# Designing a minibinder for 5-formyltetrahydrofolate cyclo-ligase

The target is 5-formyltetrahydrofolate cyclo-ligase from Candidatus Atribacteria bacterium 4572_76, possibly just one domain of it. Its site combines an exposed strand edge with neighbouring helices and loops.

Target sequence: MNKEEIRRKILKKRLSLSSEDIRDKSRQVFLSLTKTIEYINSQNIMSYVATRSEVQTEELIKISIKMGKNIFVPIILPECHNLAPSKIFDFDNELEKGKKGILEPKREYYRLF

Starting 70-residue binder: RPSFLLIVPVSDLGPESRTVDEAVSLFRERDGFDLPPELKRIAERASRSPLPRFFESPDDDMGLIVIRVR

Co-folded model of the target and the binder:
């Protein structure tokens, strides 16, 4: 089976996943990642904030902050429309729903590195 | 010099899609974003790392890529 056939099969399966499936599968990815020496020893992490059926990253972000790691999420810089890392300290209080319902940092919490 | 782990979504991950360039291409293609210069610099530095690391769900239908940037 070539790459295109595999990709098409995976995409079809992904579109059929329930919210519970996404959450459970995301937790398994999270557990697998957080056991690695690369993650344990990292001090700085740039992570996306998940949407739709992506691997959910909320738990990863929250746990990483709790462990004292520096966590950055992407923002769009207003003047140049470039993506930049912004440091966050509190997932629940510093993020808000953007135009497409995707969580992004509130402007008052933009912290450029 | 700070080091980073860069985490990138790869929602249609196949076992052969494990390079920084492939992750960047998939991210750009899926989300419609062109990578900004600052994130491109981070990804380009990461491409000189020994190995990106893929983390996949059971049945390989969900995943993300972790890249170490020095």

All structures and binding outcomes here are computed, not measured. Each round makes substitutions in the working design, the best binder so far.

## The paired strands and their surroundings

Q: Round 1 changes leucine 5 to glutamate and valine 8 to tyrosine in the first strand, plus helical glutamate 38 to leucine. What happens?

A: A predicted loss, with no reliable placement. Binder Leu5 pairs backbones with target Asn44 and Met46 and rests against target Tyr39, where burying a charge may be costly.

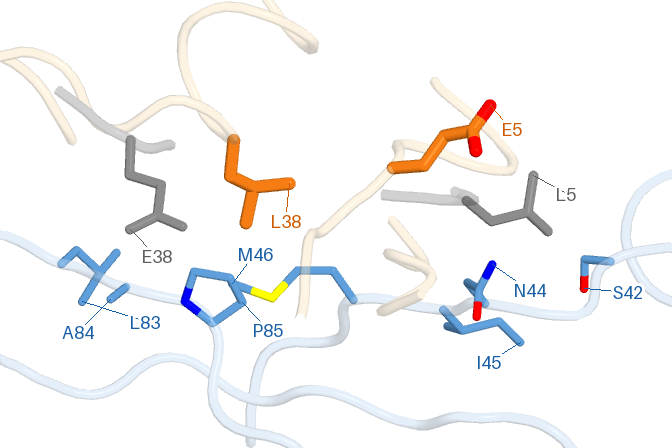
Leucine 5 to glutamate and glutamate 38 to leucine, overlaid on the earlier pose, with old side chains gray, new ones orange, and target residues including Asn44 and Leu83 blue. Only one of the repeated predictions is pictured each time, with dashes for its possible hydrogen bonds; a bond that most other predictions lack is treated as absent in the text.

Q: What follows from glutamate 16 to tryptophan, glutamate 29 to asparagine and arginine 53 to valine in round 2?

A: Little predicted change. The pose shifts, and binder positions 29 and 53 lose salt bridges to target Arg7 and Glu38, suggesting neither is essential.

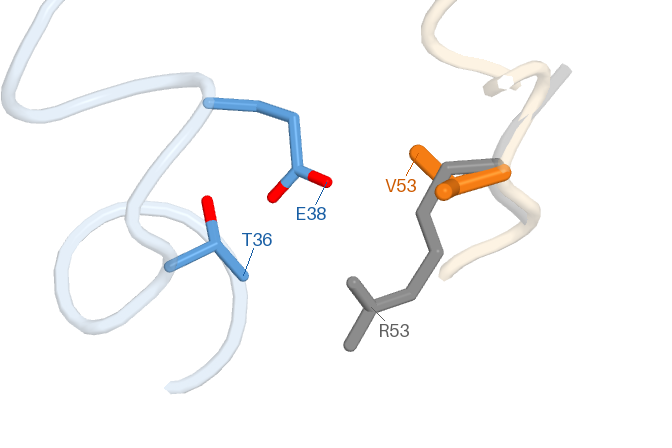
Arginine 53 to valine, with target Thr36 and Glu38.

Q: Round 3 tries isoleucine 7 to valine and glutamate 38 to valine. Does it matter?

A: Binding is about equally likely, by the model. Binder Val7, also branched and suited to strands, preserves pairing with target Met46. Binder position 38 makes no lasting contact either way.

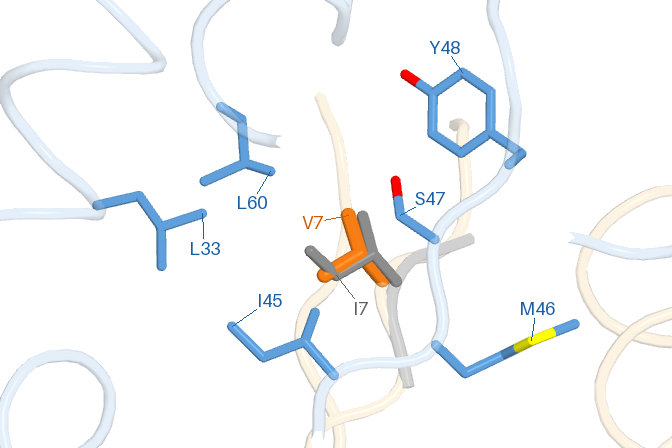
Isoleucine 7 to valine, with target Met46, Tyr48 and Leu60.

Q: How does round 4 fare, with phenylalanine 4 to leucine and leucine 64 to asparagine, both in strands?

A: It is less likely to bind, by the model, and docks uncertainly. Binder Phe4 lay against target Phe72 and Phe113, and binder Leu64 against target Val29 and Val55. Either substitution could weaken a hydrophobic patch.

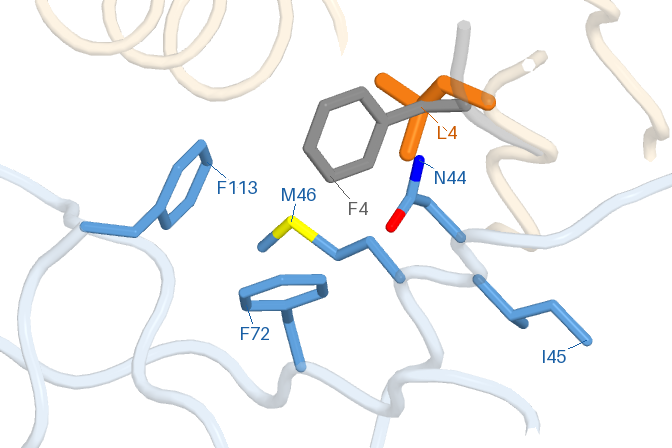
Phenylalanine 4 to leucine, with target Phe72 and Phe113.

Q: Round 5 combines proline 9 to arginine, methionine 62 to serine and leucine 64 to phenylalanine. What results?

A: A predicted loss, without a dependable pose. Serine probably cannot fill binder Met62's space among target Leu17, Ile22 and Val55, while the larger replacements may crowd the interface.

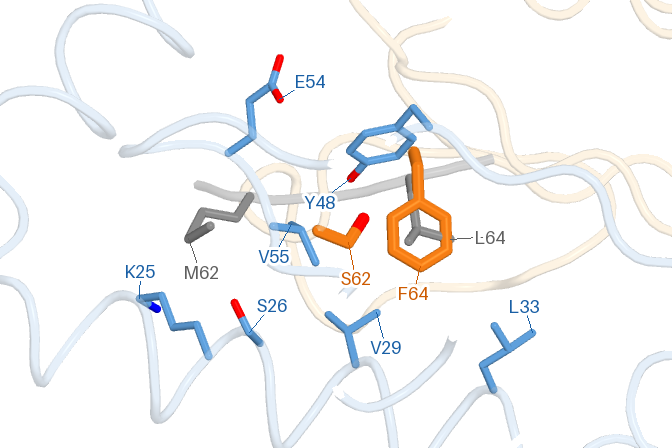
Methionine 62 to serine and leucine 64 to phenylalanine, with target Lys25, Val29 and Val55.

Q: What about round 6: proline 2 to glutamate, glutamate 29 to lysine and proline 37 to isoleucine?

A: The prediction holds level. None of the new residues engages the target steadily, and the bridges to target Arg7 and Glu38 again appear dispensable.

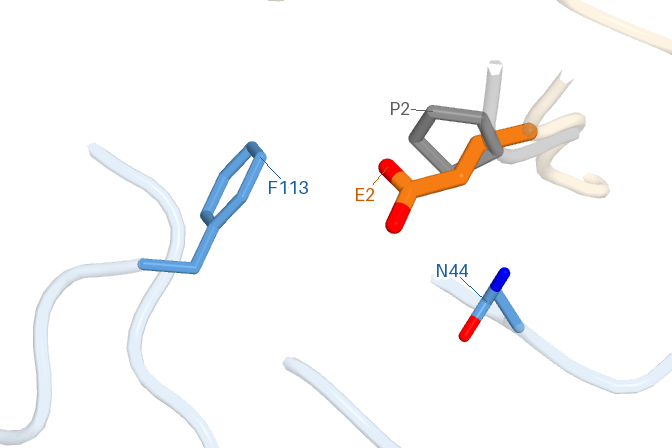
Proline 2 to glutamate, with target Asn44 and Phe113.

Q: Round 7 brings isoleucine 7 to tyrosine, glutamate 22 to leucine and aspartate 60 to asparagine. Gain or loss?

A: A predicted loss, with no trustworthy complex, so the starting binder remains the working design. Of these binder residues, only Ile7 had substantial contacts; tyrosine may be too bulky beside target Ile45 and Tyr48.

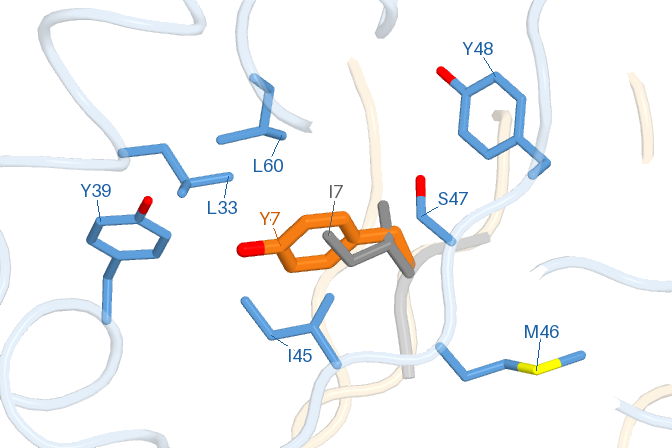
Isoleucine 7 to tyrosine, with target Ile45 and Tyr48.

## The target strands around Leu83 and Met46

Q: In round 8, helical aspartate 31 to methionine joins two loop substitutions, proline 36 to serine and proline 58 to glutamate. What is the effect?

A: A large predicted gain, and all three enter the working design. Binder Asp31 sat near the like charge of target Glu54; methionine instead nestles against target Pro74 and Leu83. Binder Ser36, with the backbone NH that proline lacks, pairs with target Leu83. Binder position 58 moves its backbone hydrogen bond from target Lys25 to Gln28. Each may contribute.

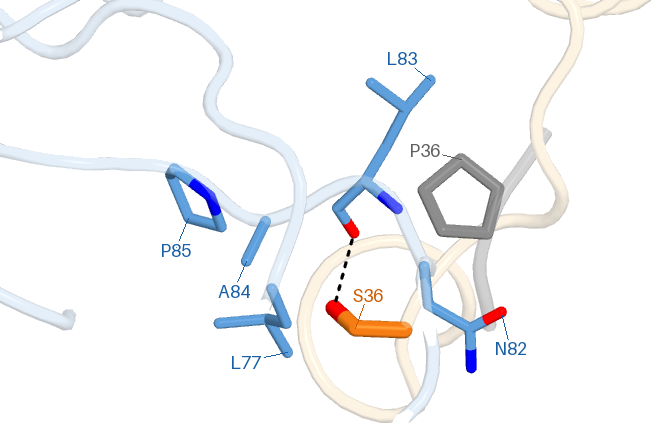
Proline 36 to serine, with target Leu83 and Ala84.

Q: Round 9 makes leucine 5 to methionine and, in a loop, leucine 13 to glutamate and glutamate 16 to threonine. How does it compare?

A: Binding becomes less likely, by the model. Binder Met5 retains the strand pairing, so the cause may be the polar links lost elsewhere, to target Lys3, Lys13 and Lys100.

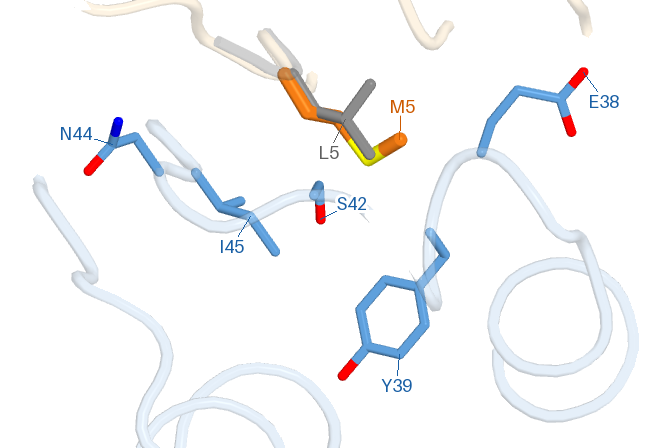
Leucine 5 to methionine, with target Glu38, Tyr39 and Ser42.

Q: What do phenylalanine 4 to valine, leucine 5 to tyrosine and serine 17 to tryptophan do in round 10?

A: They give a predicted loss, despite new contacts such as binder Trp17 against target Ile6. Binder positions 4 and 5 lose target Phe72 and Tyr39 respectively, aromatic partners that may matter more.

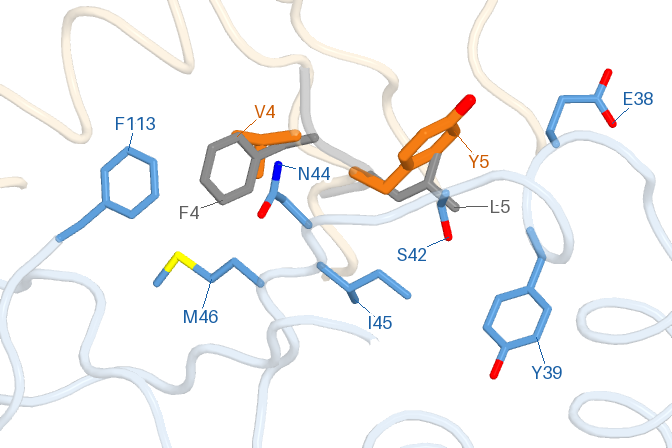
Leucine 5 to tyrosine and phenylalanine 4 to valine, with target Tyr39, Asn44 and Phe113.

Q: Round 11 alters loop neighbours: phenylalanine 33 to glycine and aspartate 34 to proline. What happens?

A: This design is more likely to bind, by the model, and both substitutions stay. Glycine gives up most contact with target Ile76, His81 and Leu83, but proline meets target Asn82 and keeps the backbone pairing. Binder Ile7 also gains pairing with target Tyr48. A flexible residue beside a rigid one may let the binder seat better.

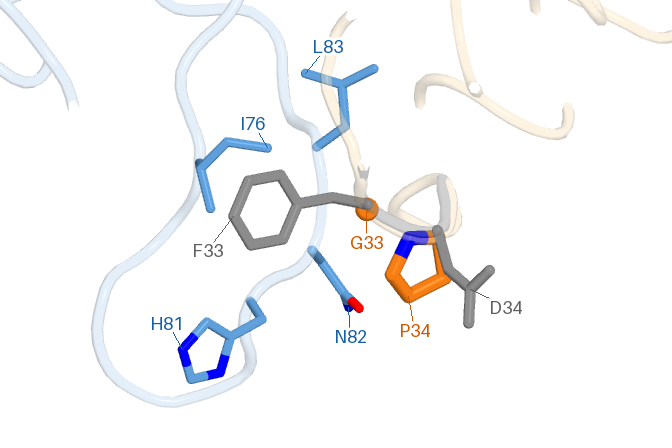
Phenylalanine 33 to glycine and aspartate 34 to proline, with target Ile76, His81, Asn82 and Leu83.

## The binder's sheet and the target's helices

Q: Round 12 tests isoleucine 7 to glutamine, arginine 53 to lysine and glutamate 56 to phenylalanine, all in strands. What is the verdict?

A: A large predicted loss. Binder Lys53 keeps the bridge to target Glu38, and binder position 56 stays peripheral. Polar binder Gln7, however, loses pairing with target Met46 and Tyr48, making it the likeliest cause.

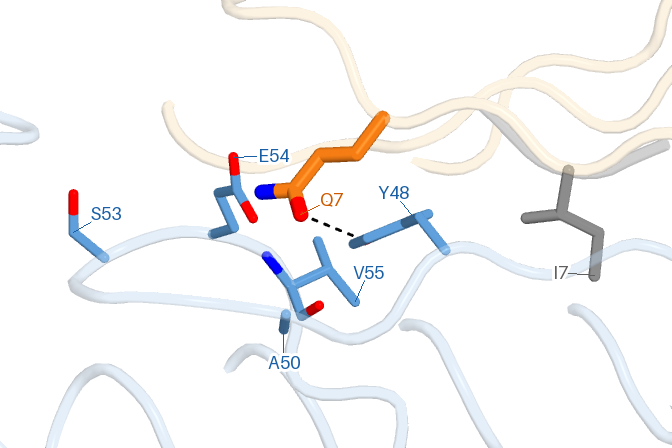
Isoleucine 7 to glutamine, with the old binder overlaid on the new pose and target Tyr48 and Glu54 shown.

Q: Where do serine 17 to glutamate, glutamate 56 to alanine and serine 57 to aspartate lead in round 13?

A: To a predicted gain and a new working design. Binder loop residues Glu17 and Asp57 form salt bridges with target Arg7 and Lys25, while binder Ala56 only grazes the target. Complementing these basic helices plausibly outweighs a lost bridge to target Lys3.

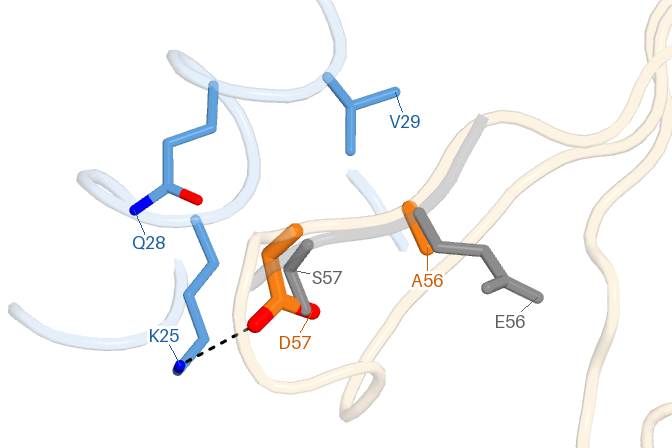
Serine 57 to aspartate and glutamate 56 to alanine, with target Lys25, Gln28 and Val29.

Q: Round 14 pairs leucine 13 to proline with leucine 64 to methionine. How does it fare?

A: The model finds it less likely to bind. Binder Met64 keeps leucine's partners. Binder Pro13 reaches target Ile10 and Leu11 but may distort its loop, since binder Glu17 loses its bridge to target Arg7.

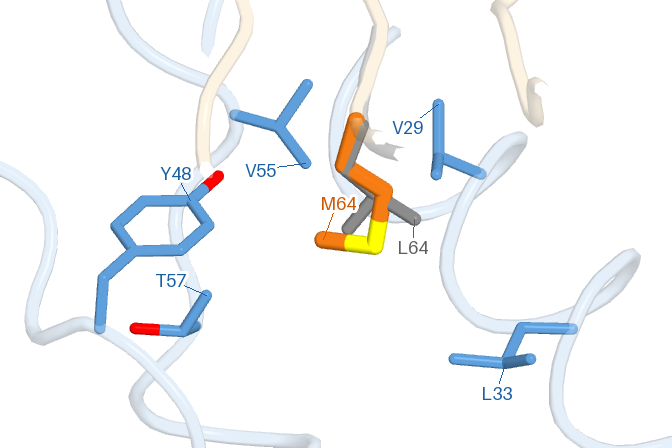
Leucine 64 to methionine, with target Val29, Tyr48 and Val55.

Q: Round 15 repeats leucine 64 to methionine, with methionine 62 to leucine and arginine 68 to lysine. What changes?

A: Predicted binding is about the same. Binder positions 62 and 64 retain their hydrophobic partners, and binder Lys68 makes no stable contact. This points toward proline as the previous round's problem, without isolating it.

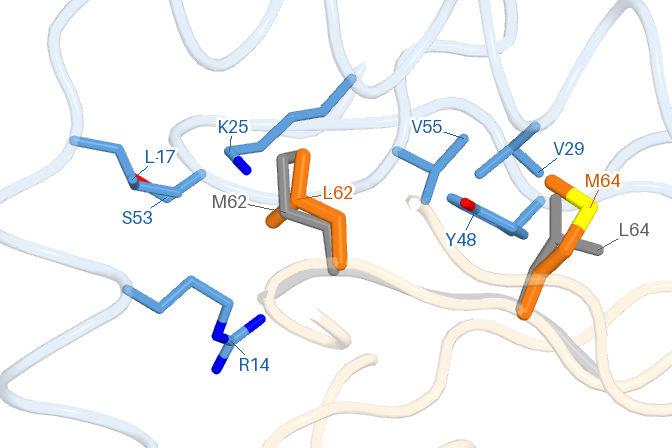
Methionine 62 to leucine and leucine 64 to methionine, with target Leu17, Val29 and Val55.

Q: And round 16, with methionine 62 to leucine and, in the third strand, valine 66 to isoleucine?

A: A predicted tie, so the working design stands. Binder Leu62 keeps methionine's partners and adds target Arg14, while binder Ile66 still meets target Leu33. Similar hydrophobic side chains seem interchangeable here.

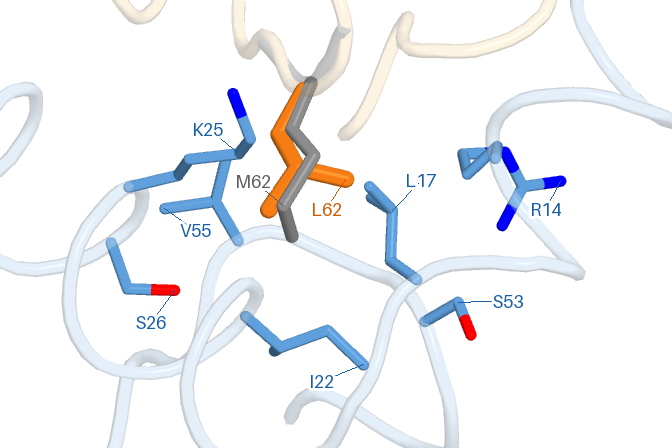
Methionine 62 to leucine, with target Arg14, Leu17 and Ile22.

## The whole interface

The best design comes from round 13 and includes the substitutions of rounds 8 and 11. By the model, it is far more likely to bind than the start, with a confidently predicted interface.

Final sequence: RPSFLLIVPVSDLGPEERTVDEAVSLFRERMGGPLSPELKRIAERASRSPLPRFFADEDDDMGLIVIRVR

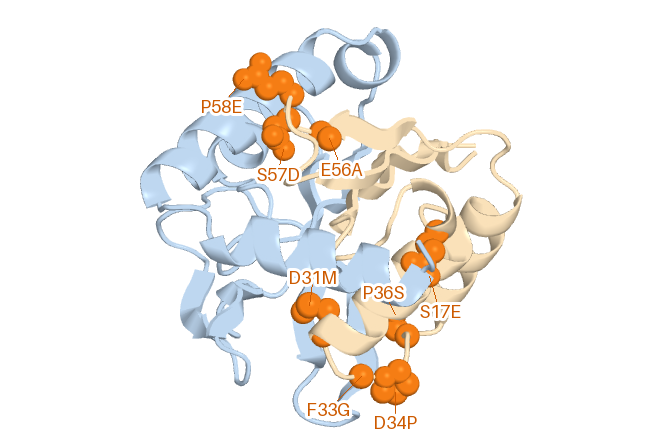
The final complex, with the target pale blue, the binder pale orange and side chains differing from the start as orange spheres.

The predictions favor a binder strand paired with target Asn44, Met46 and Tyr48, carrying phenylalanine at 4, leucine at 5 and isoleucine or valine at 7. They also favor aliphatic side chains or methionine at binder positions 62, 64 and 66. Around target Leu83, the preferred binder combination is Met31, Gly33, Pro34 and Ser36, offering hydrophobic contact and backbone pairing. Acidic binder residues at 17 and 57 suit target Arg7 and Lys25.

Although substitutions were tested in groups, the predictions argue against smaller residues at binder position 4, replacing leucine at 5 or 13, bulky or polar residues at 7, and small polar ones at 62 or 64.